User: The target, an LSM domain protein from Eubacteriales: MVNIWDFANSSIVKLRTIEGNEYKGKVVCVDDAEEDEEVTEDSITIDVKGKYIGFNQSEIEIIEEVK
The starting nanobody: QVQLVESGGGLVQPGGSLRLSCAASGSFSSADKMGWYRQAPGKQRELVAHITSRGKTNYADSVKGRFTISRDNAKNTVYLQMNSLKPEDTAVYYCNEMPRAGGIVLYIIDLNGDSWGQGTQVTVSS

Structure prediction before any mutation:
Amino acid sequence: MVNIWDFANSSIVKLRTIEGNEYKGKVVCVDDAEEDEEVTEDSITIDVKGKYIGFNQSEIEIIEEVK
Amino acid sequence: QVQLVESGGGLVQPGGSLRLSCAASGSFSSADKMGWYRQAPGKQRELVAHITSRGKTNYADSVKGRFTISRDNAKNTVYLQMNSLKPEDTAVYYCNEMPRAGGIVLYIIDLNGDSWGQGTQVTVSS
């Protein structure tokens, strides 16, 4: 399991989901899990060409800093 | 389909304060997070702060310690208290839902899409 907090200060990442979909974008934020029902695990938001896309930690198969 | 209306902007001097409001026309039915964004002239819209339905907050580094996002679910309203304002905070401020996308993706927000209100202008100038 990758640790998305290692990328909190990264400029650009490449991310592949457990479904095999790939995204590349600039890290916007990383949020910690809460006991709140809707946010049960840590998550990362990236900017993909003007779209903010959010992912839970468990949905991420691979994440790497680009360059 | 929720309509969002931003208000509370204005002209203030550096060091001043403003409180922005984001009123929804209906209850927040699908969003677990609400966000405040801003767009300075010639710049892309950027996230400033967001808040979950249970009140957990997150802030852009540029505003931490100066801005506070809050939420009143009974009034379907989200607020942004802005203190110690600086000229670089000058922008049009927008609120928006962060609705859950289908599948594995938690949400998708199109910064350039059609889901944005008119916003509220904040100008910090001496």
Where is the site?

Reply: Binder CDR3 pairs with the target backbone along G50 to G54, while CDR2 faces the acidic stretch beginning at target D31. Numbering is sequential along each chain, not an antibody scheme. All structures and binding outcomes here are predicted rather than measured.

User: Might D32K + V105I weaken binding? Binder D32 grazes target V39, and V105 rests on target I53 and F55.

Reply: Predicted binding is equivalent, so the start remains the baseline. Neither new residue makes steady contact, suggesting the old contacts are dispensable here.

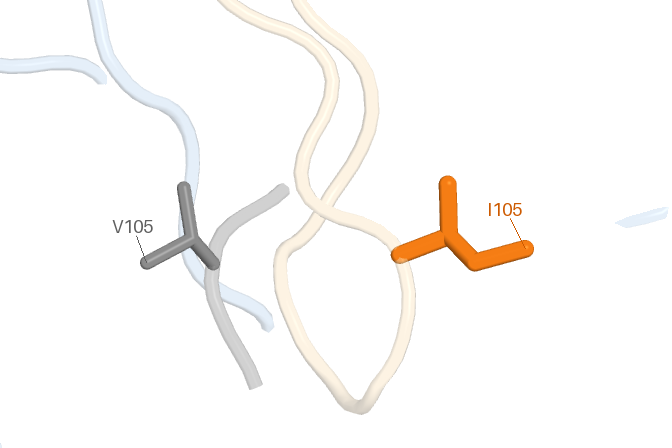
V105I, with the old side chain gray and the new orange; target residues, blue elsewhere, are too distant to draw. Only one of the repeated predictions is pictured each time, with dashes for its possible hydrogen bonds; the text counts only contacts that most of the models share.

User: True or false: Y107A + N112H weakens binding. Y107 hydrogen-bonds to target T45 and pairs with target G54; N112 brushes target G50.

Reply: False; predicted binding barely shifts, and the baseline stays. A107 only grazes target Y52, and H112 still brushes G50. The contacts don't explain this tolerance.

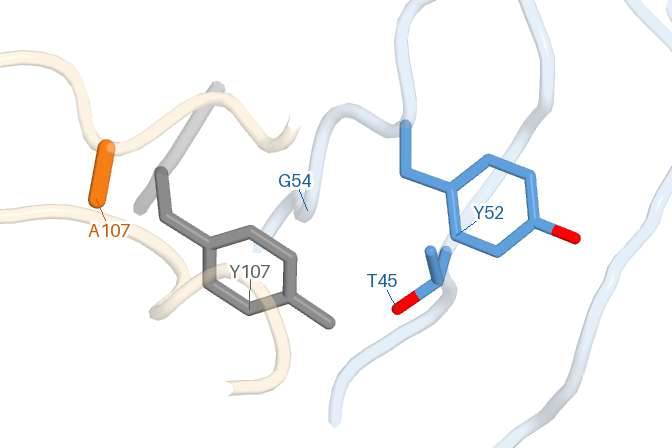
Y107A beside target T45, Y52 and G54.

User: Does K56R + I108V retain, exceed or fall short of baseline binding? K56 salt-bridges target D32 and touches E34; I108 lies against target K51 and I53.

Reply: It exceeds it in the prediction and becomes the baseline. R56 bridges and presses against target D32, V108 keeps I53, and binder R54 reaches target E34. Adjusted packing may help, but neither substitution can be credited alone.

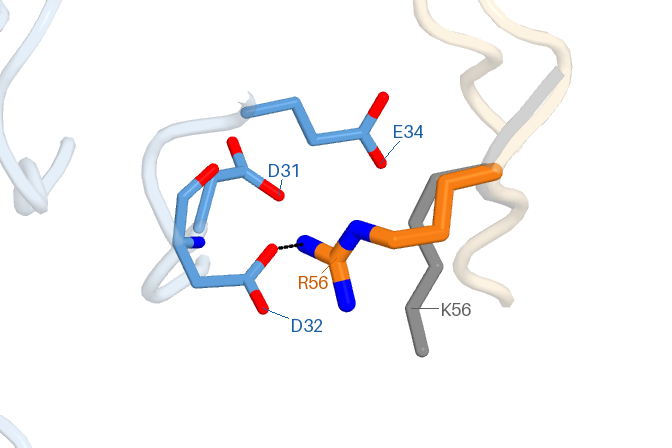
K56R beside target D31, D32 and E34.

User: Summarise the consequence of A31L + N58S + R100N. A31 has no steady contact, N58 skims target C29 to D31, and R100 grazes target G54.

Reply: Reduced predicted binding. L31 and S58 make no steady contact, while N100 still grazes G54. Shortening residue 58 may be the cost.

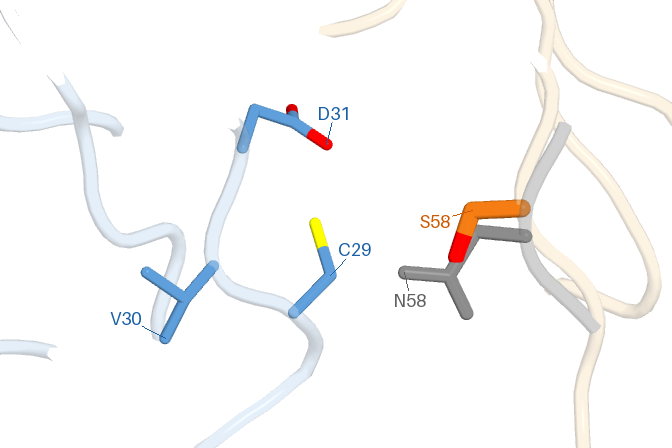
N58S beside target C29, V30 and D31.

User: Which way does T52S + M98F + I104G move binding? T52 brushes target E34, M98 brushes target C29 and T45, and I104 now lacks a steady partner.

Reply: Upward: predicted binding improves, making this the baseline. The pose shifts, with S52 against target E34, F98 disengaged and G104 skimming target E19, F55 and E59. Binder N58 bonds to target D31 and V105 regains target I53 and F55, so the benefit may be indirect.

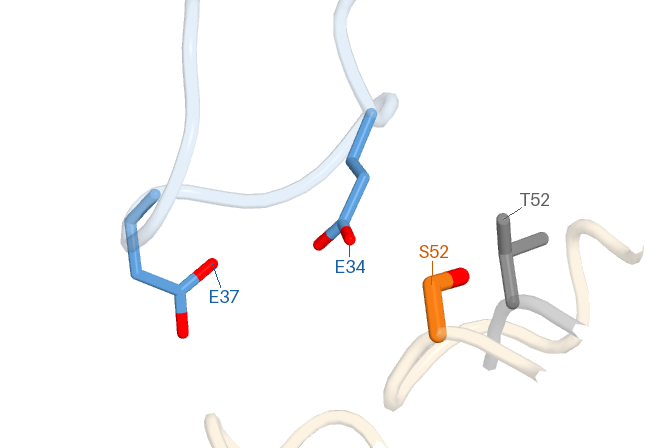
T52S beside target E34 and E37.

User: Does G104I + L111S strengthen the hold? G104 has only those light contacts; L111 pairs with target G50 and leans on Y52.

Reply: No, predicted binding gets far weaker. In a shifted pose, S111 disengages, I104 grazes target Y52 to G54, and binder K33 loses its bridge to target D31. Since earlier baselines carry I104, losing the leucine anchor is the likelier cause.

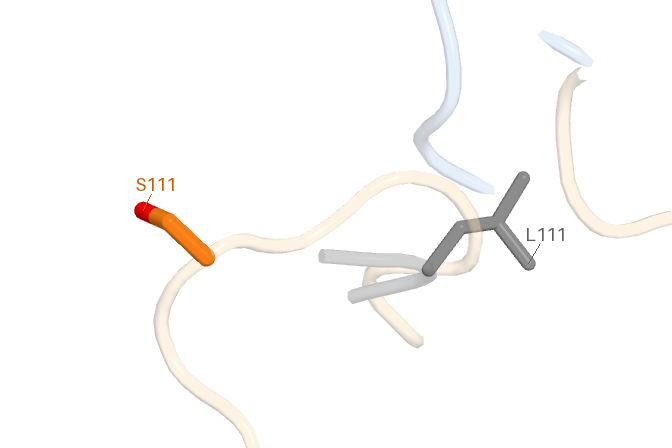
L111S, with no target residue near enough to draw.

User: Could N58Y + D110E make a weaker binder? N58 hydrogen-bonds to target D31, and D110 salt-bridges target K51.

Reply: Yes, it is predicted weaker. E110 keeps the bridge, but Y58 turns to target C29 and the V28 backbone. Binder H50 loses packing there, perhaps crowded by the ring.

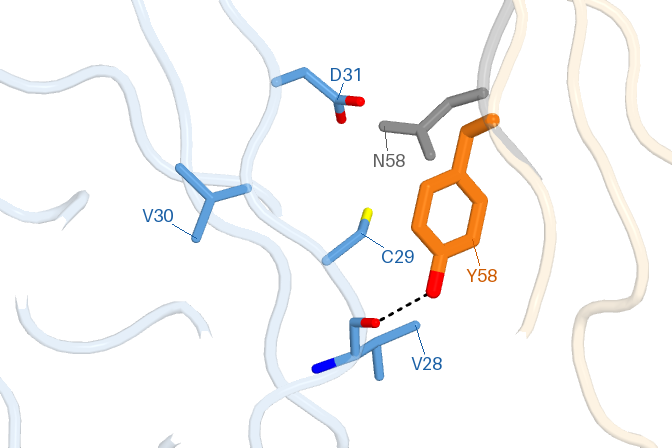
N58Y beside target V28 to D31.

User: True or false: S52Q + I109V weakens binding. S52 touches target E34, and I109 pairs with the backbone of target Y52.

Reply: False, it is predicted stronger and becomes the baseline. V109 keeps the pairing, while Q52 adds a hydrogen bond to the target D32 backbone. Binder S53 and R54 gain bonds to target E34, suggesting the longer amide settles CDR2 against the acidic loop.

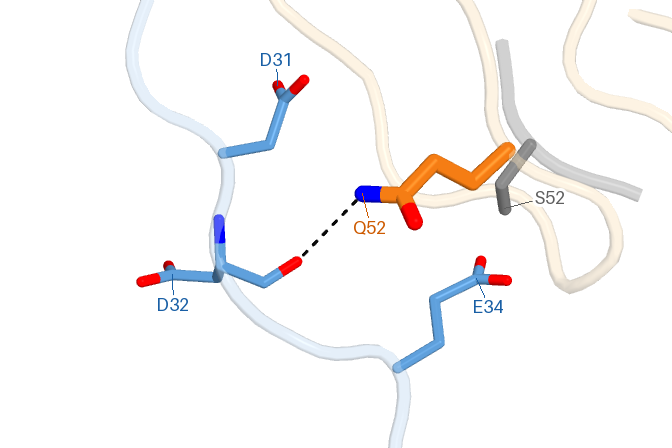
S52Q beside target D31, D32 and E34.

User: Determine how G103T + L106H compares with the baseline. G103 grazes target N21; L106 pairs with target G54 and lies against N56.

Reply: It falls far short in the prediction. The pose moves, T103 has no steady partner, and H106 merely brushes target G54 and E59. Lost strand pairing probably contributes.

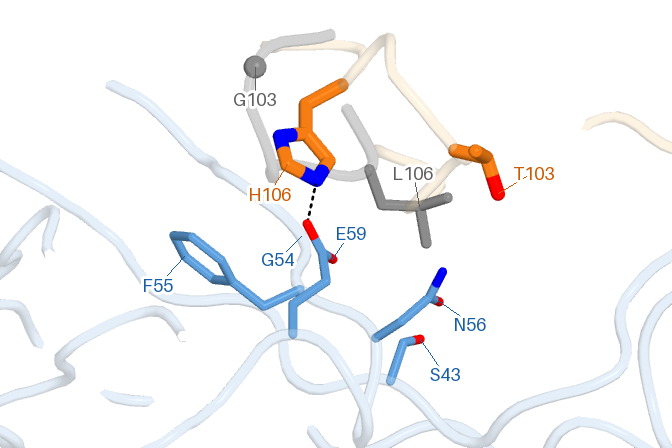
G103T + L106H beside target S43, G54, F55, N56 and E59.

User: Summarise the effect of R56T + Y107W. R56 salt-bridges target D32 and bonds to A33 and E34; Y107 holds target T45 and G54.

Reply: Reduced binding is predicted. T56 keeps only target E34, and W107 only the G54 backbone bond. Losing either the positive charge or the tyrosine hydroxyl could matter.

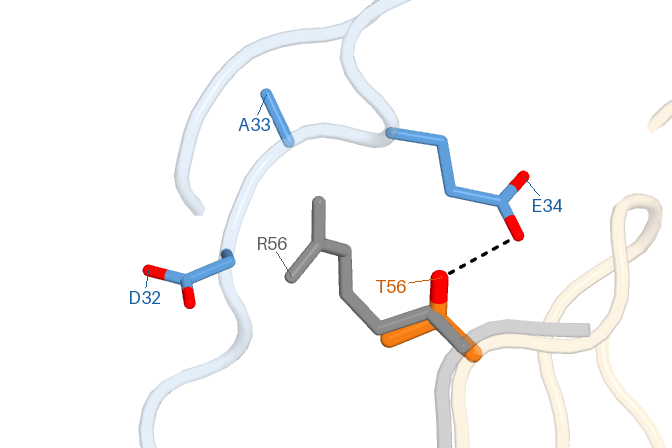
R56T beside target D32, A33 and E34.

User: For H50K + G103F, indicate the direction of any change. H50 sits against target C29 and hydrogen-bonds to D31; G103 grazes target N21.

Reply: Downward: modelled binding deteriorates. F103 still grazes N21. K50 bridges target D31 but loses the packing, and binder K33 loses its own D31 bridge, so the lysines may compete.

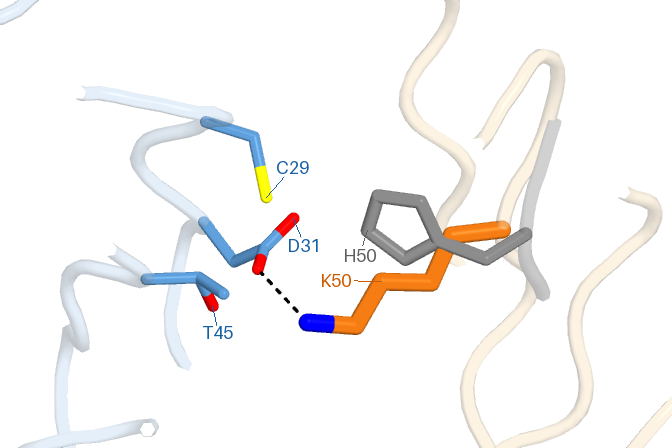
H50K beside target C29, D31 and T45.

User: Does Y107R + N112R strengthen binding? Y107 bonds to target T45 and G54; N112 skims target G50.

Reply: No, it is predicted far weaker. R107 only brushes target Y52, and R112 target K49 and G50. Binder V105 and L106 also lose contacts, suggesting CDR3 accommodates the added charges poorly.

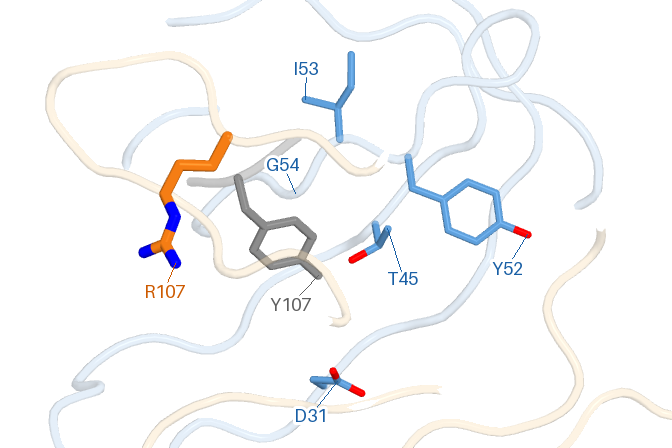
Y107R beside target D31, T45 and Y52 to G54.

User: I wonder whether S53N + R56K weakens binding. S53 bonds to target E34, and R56 spans target D32 to E34.

Reply: Not weaker, just equivalent in the prediction, so the baseline stands. Both positions keep their backbone bonds, which may explain why losing the serine's bond and the target D32 bridge costs little.

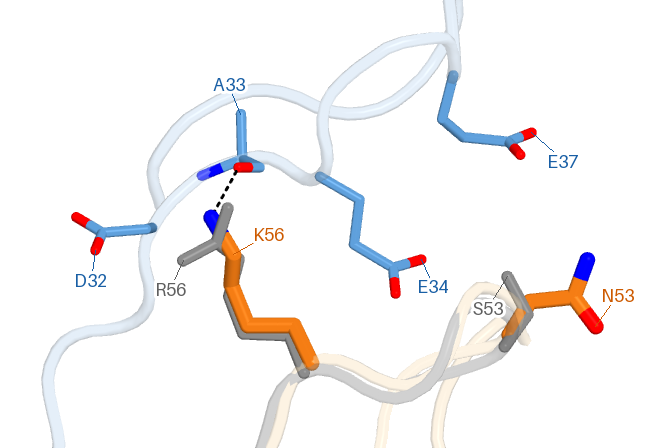
S53N + R56K beside target D32, A33, E34 and E37.

User: True or false: Q52H + N58H weakens binding. Q52 bonds to the target D32 backbone, and N58 to target V30 and D31.

Reply: True, as modelled. H52 only grazes target D31 and D36; H58 keeps D31 but loses V30. Binder S53 releases target E34, so the rings seem to fit less well than the amides.

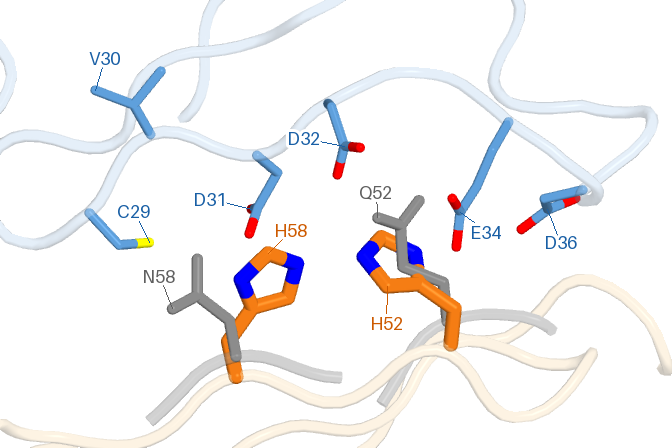
Q52H + N58H beside target C29 to D32, E34 and D36.

User: Does L106I + Y107W match, exceed or trail the baseline? Both old residues pair with target G54, and Y107 also holds target T45.

Reply: It trails in predicted binding. I106 disengages and W107 merely skims target Y52. Branching near the backbone, alongside a bulkier ring, may disturb strand pairing.

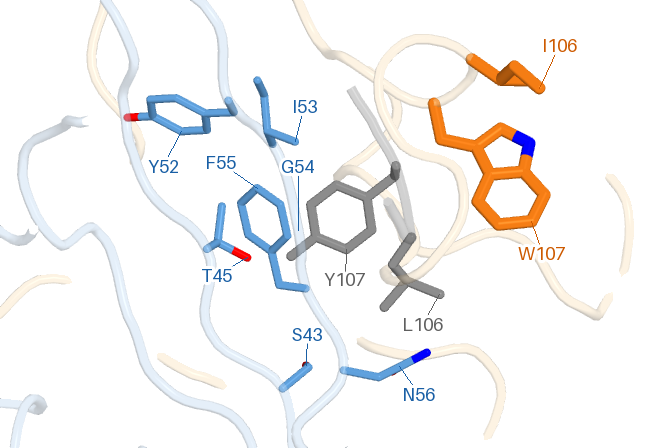
L106I + Y107W beside target S43, T45 and Y52 to N56.

User: Summarise what R54E + L106R does. R54 salt-bridges target D36 and E37; L106 contacts target G54 and N56.

Reply: Greatly reduced predicted binding. R106 keeps its backbone pairing, but E54 sits near the like charges of target E34 and D36. Repulsion replacing attraction is the likely cause.

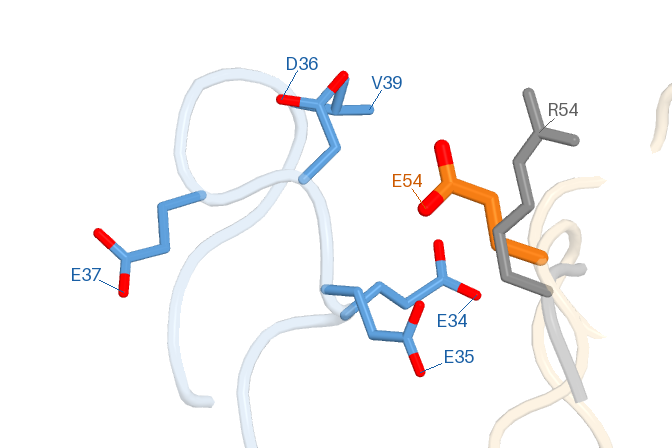
R54E beside target E34 to E37 and V39.

User: Which way does L106Q + Y107N + V108L move binding? L106 and Y107 pair with target G54; V108 rests on target K51 and I53.

Reply: Downward, in the prediction. Q106 and N107 lose steady contact, and L108 keeps only target K51. This more polar mutant probably lies less well along the strand.

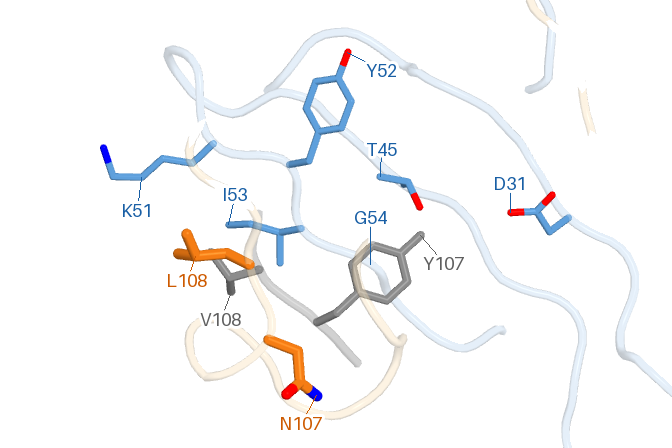
Y107N + V108L beside target D31, T45 and K51 to G54.

User: Which design comes out best?

Reply: The one carrying K56R + I108V, T52S + M98F + I104G, then S52Q + I109V. Its interface is confidently modelled, and its predicted binding is far better than the start's: QVQLVESGGGLVQPGGSLRLSCAASGSFSSADKMGWYRQAPGKQRELVAHIQSRGRTNYADSVKGRFTISRDNAKNTVYLQMNSLKPEDTAVYYCNEFPRAGGGVLYVVDLNGDSWGQGTQVTVSS

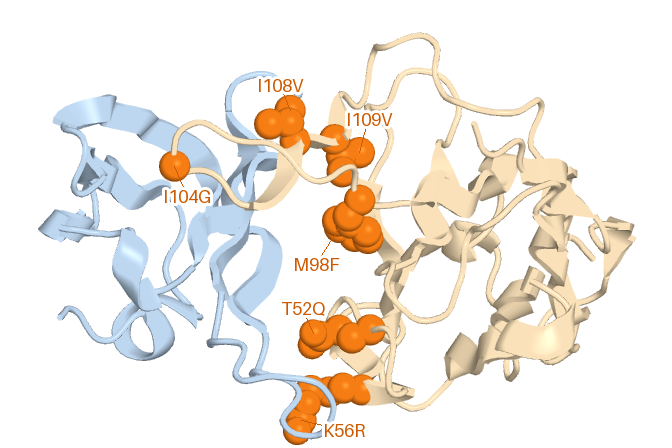
The final complex, target pale blue and binder pale orange, with changed side chains as orange spheres.

User: What does this target want from a binder?

Reply: At the acidic loop, the predictions favor hydrogen-bond donors and positive charge: binder Q52, R54, and arginine or lysine at 56, with K33, H50 and N58 around target D31.

Along the target strand, they favor backbone pairing supported by mostly hydrophobic side chains: binder V105, L106, Y107, V108, V109 and L111. Binder D110 meets target K51, while framework Y37 and L47 cover target Y52.

Because substitutions come in groups, individual roles are inferred, and alanine at 107 is tolerated in the starting background. Still, the predictions favor avoiding negative charge at binder 54, lysine at 50, rings at 52 or 58, and polar or ill-fitting replacements at 106, 107 and 111.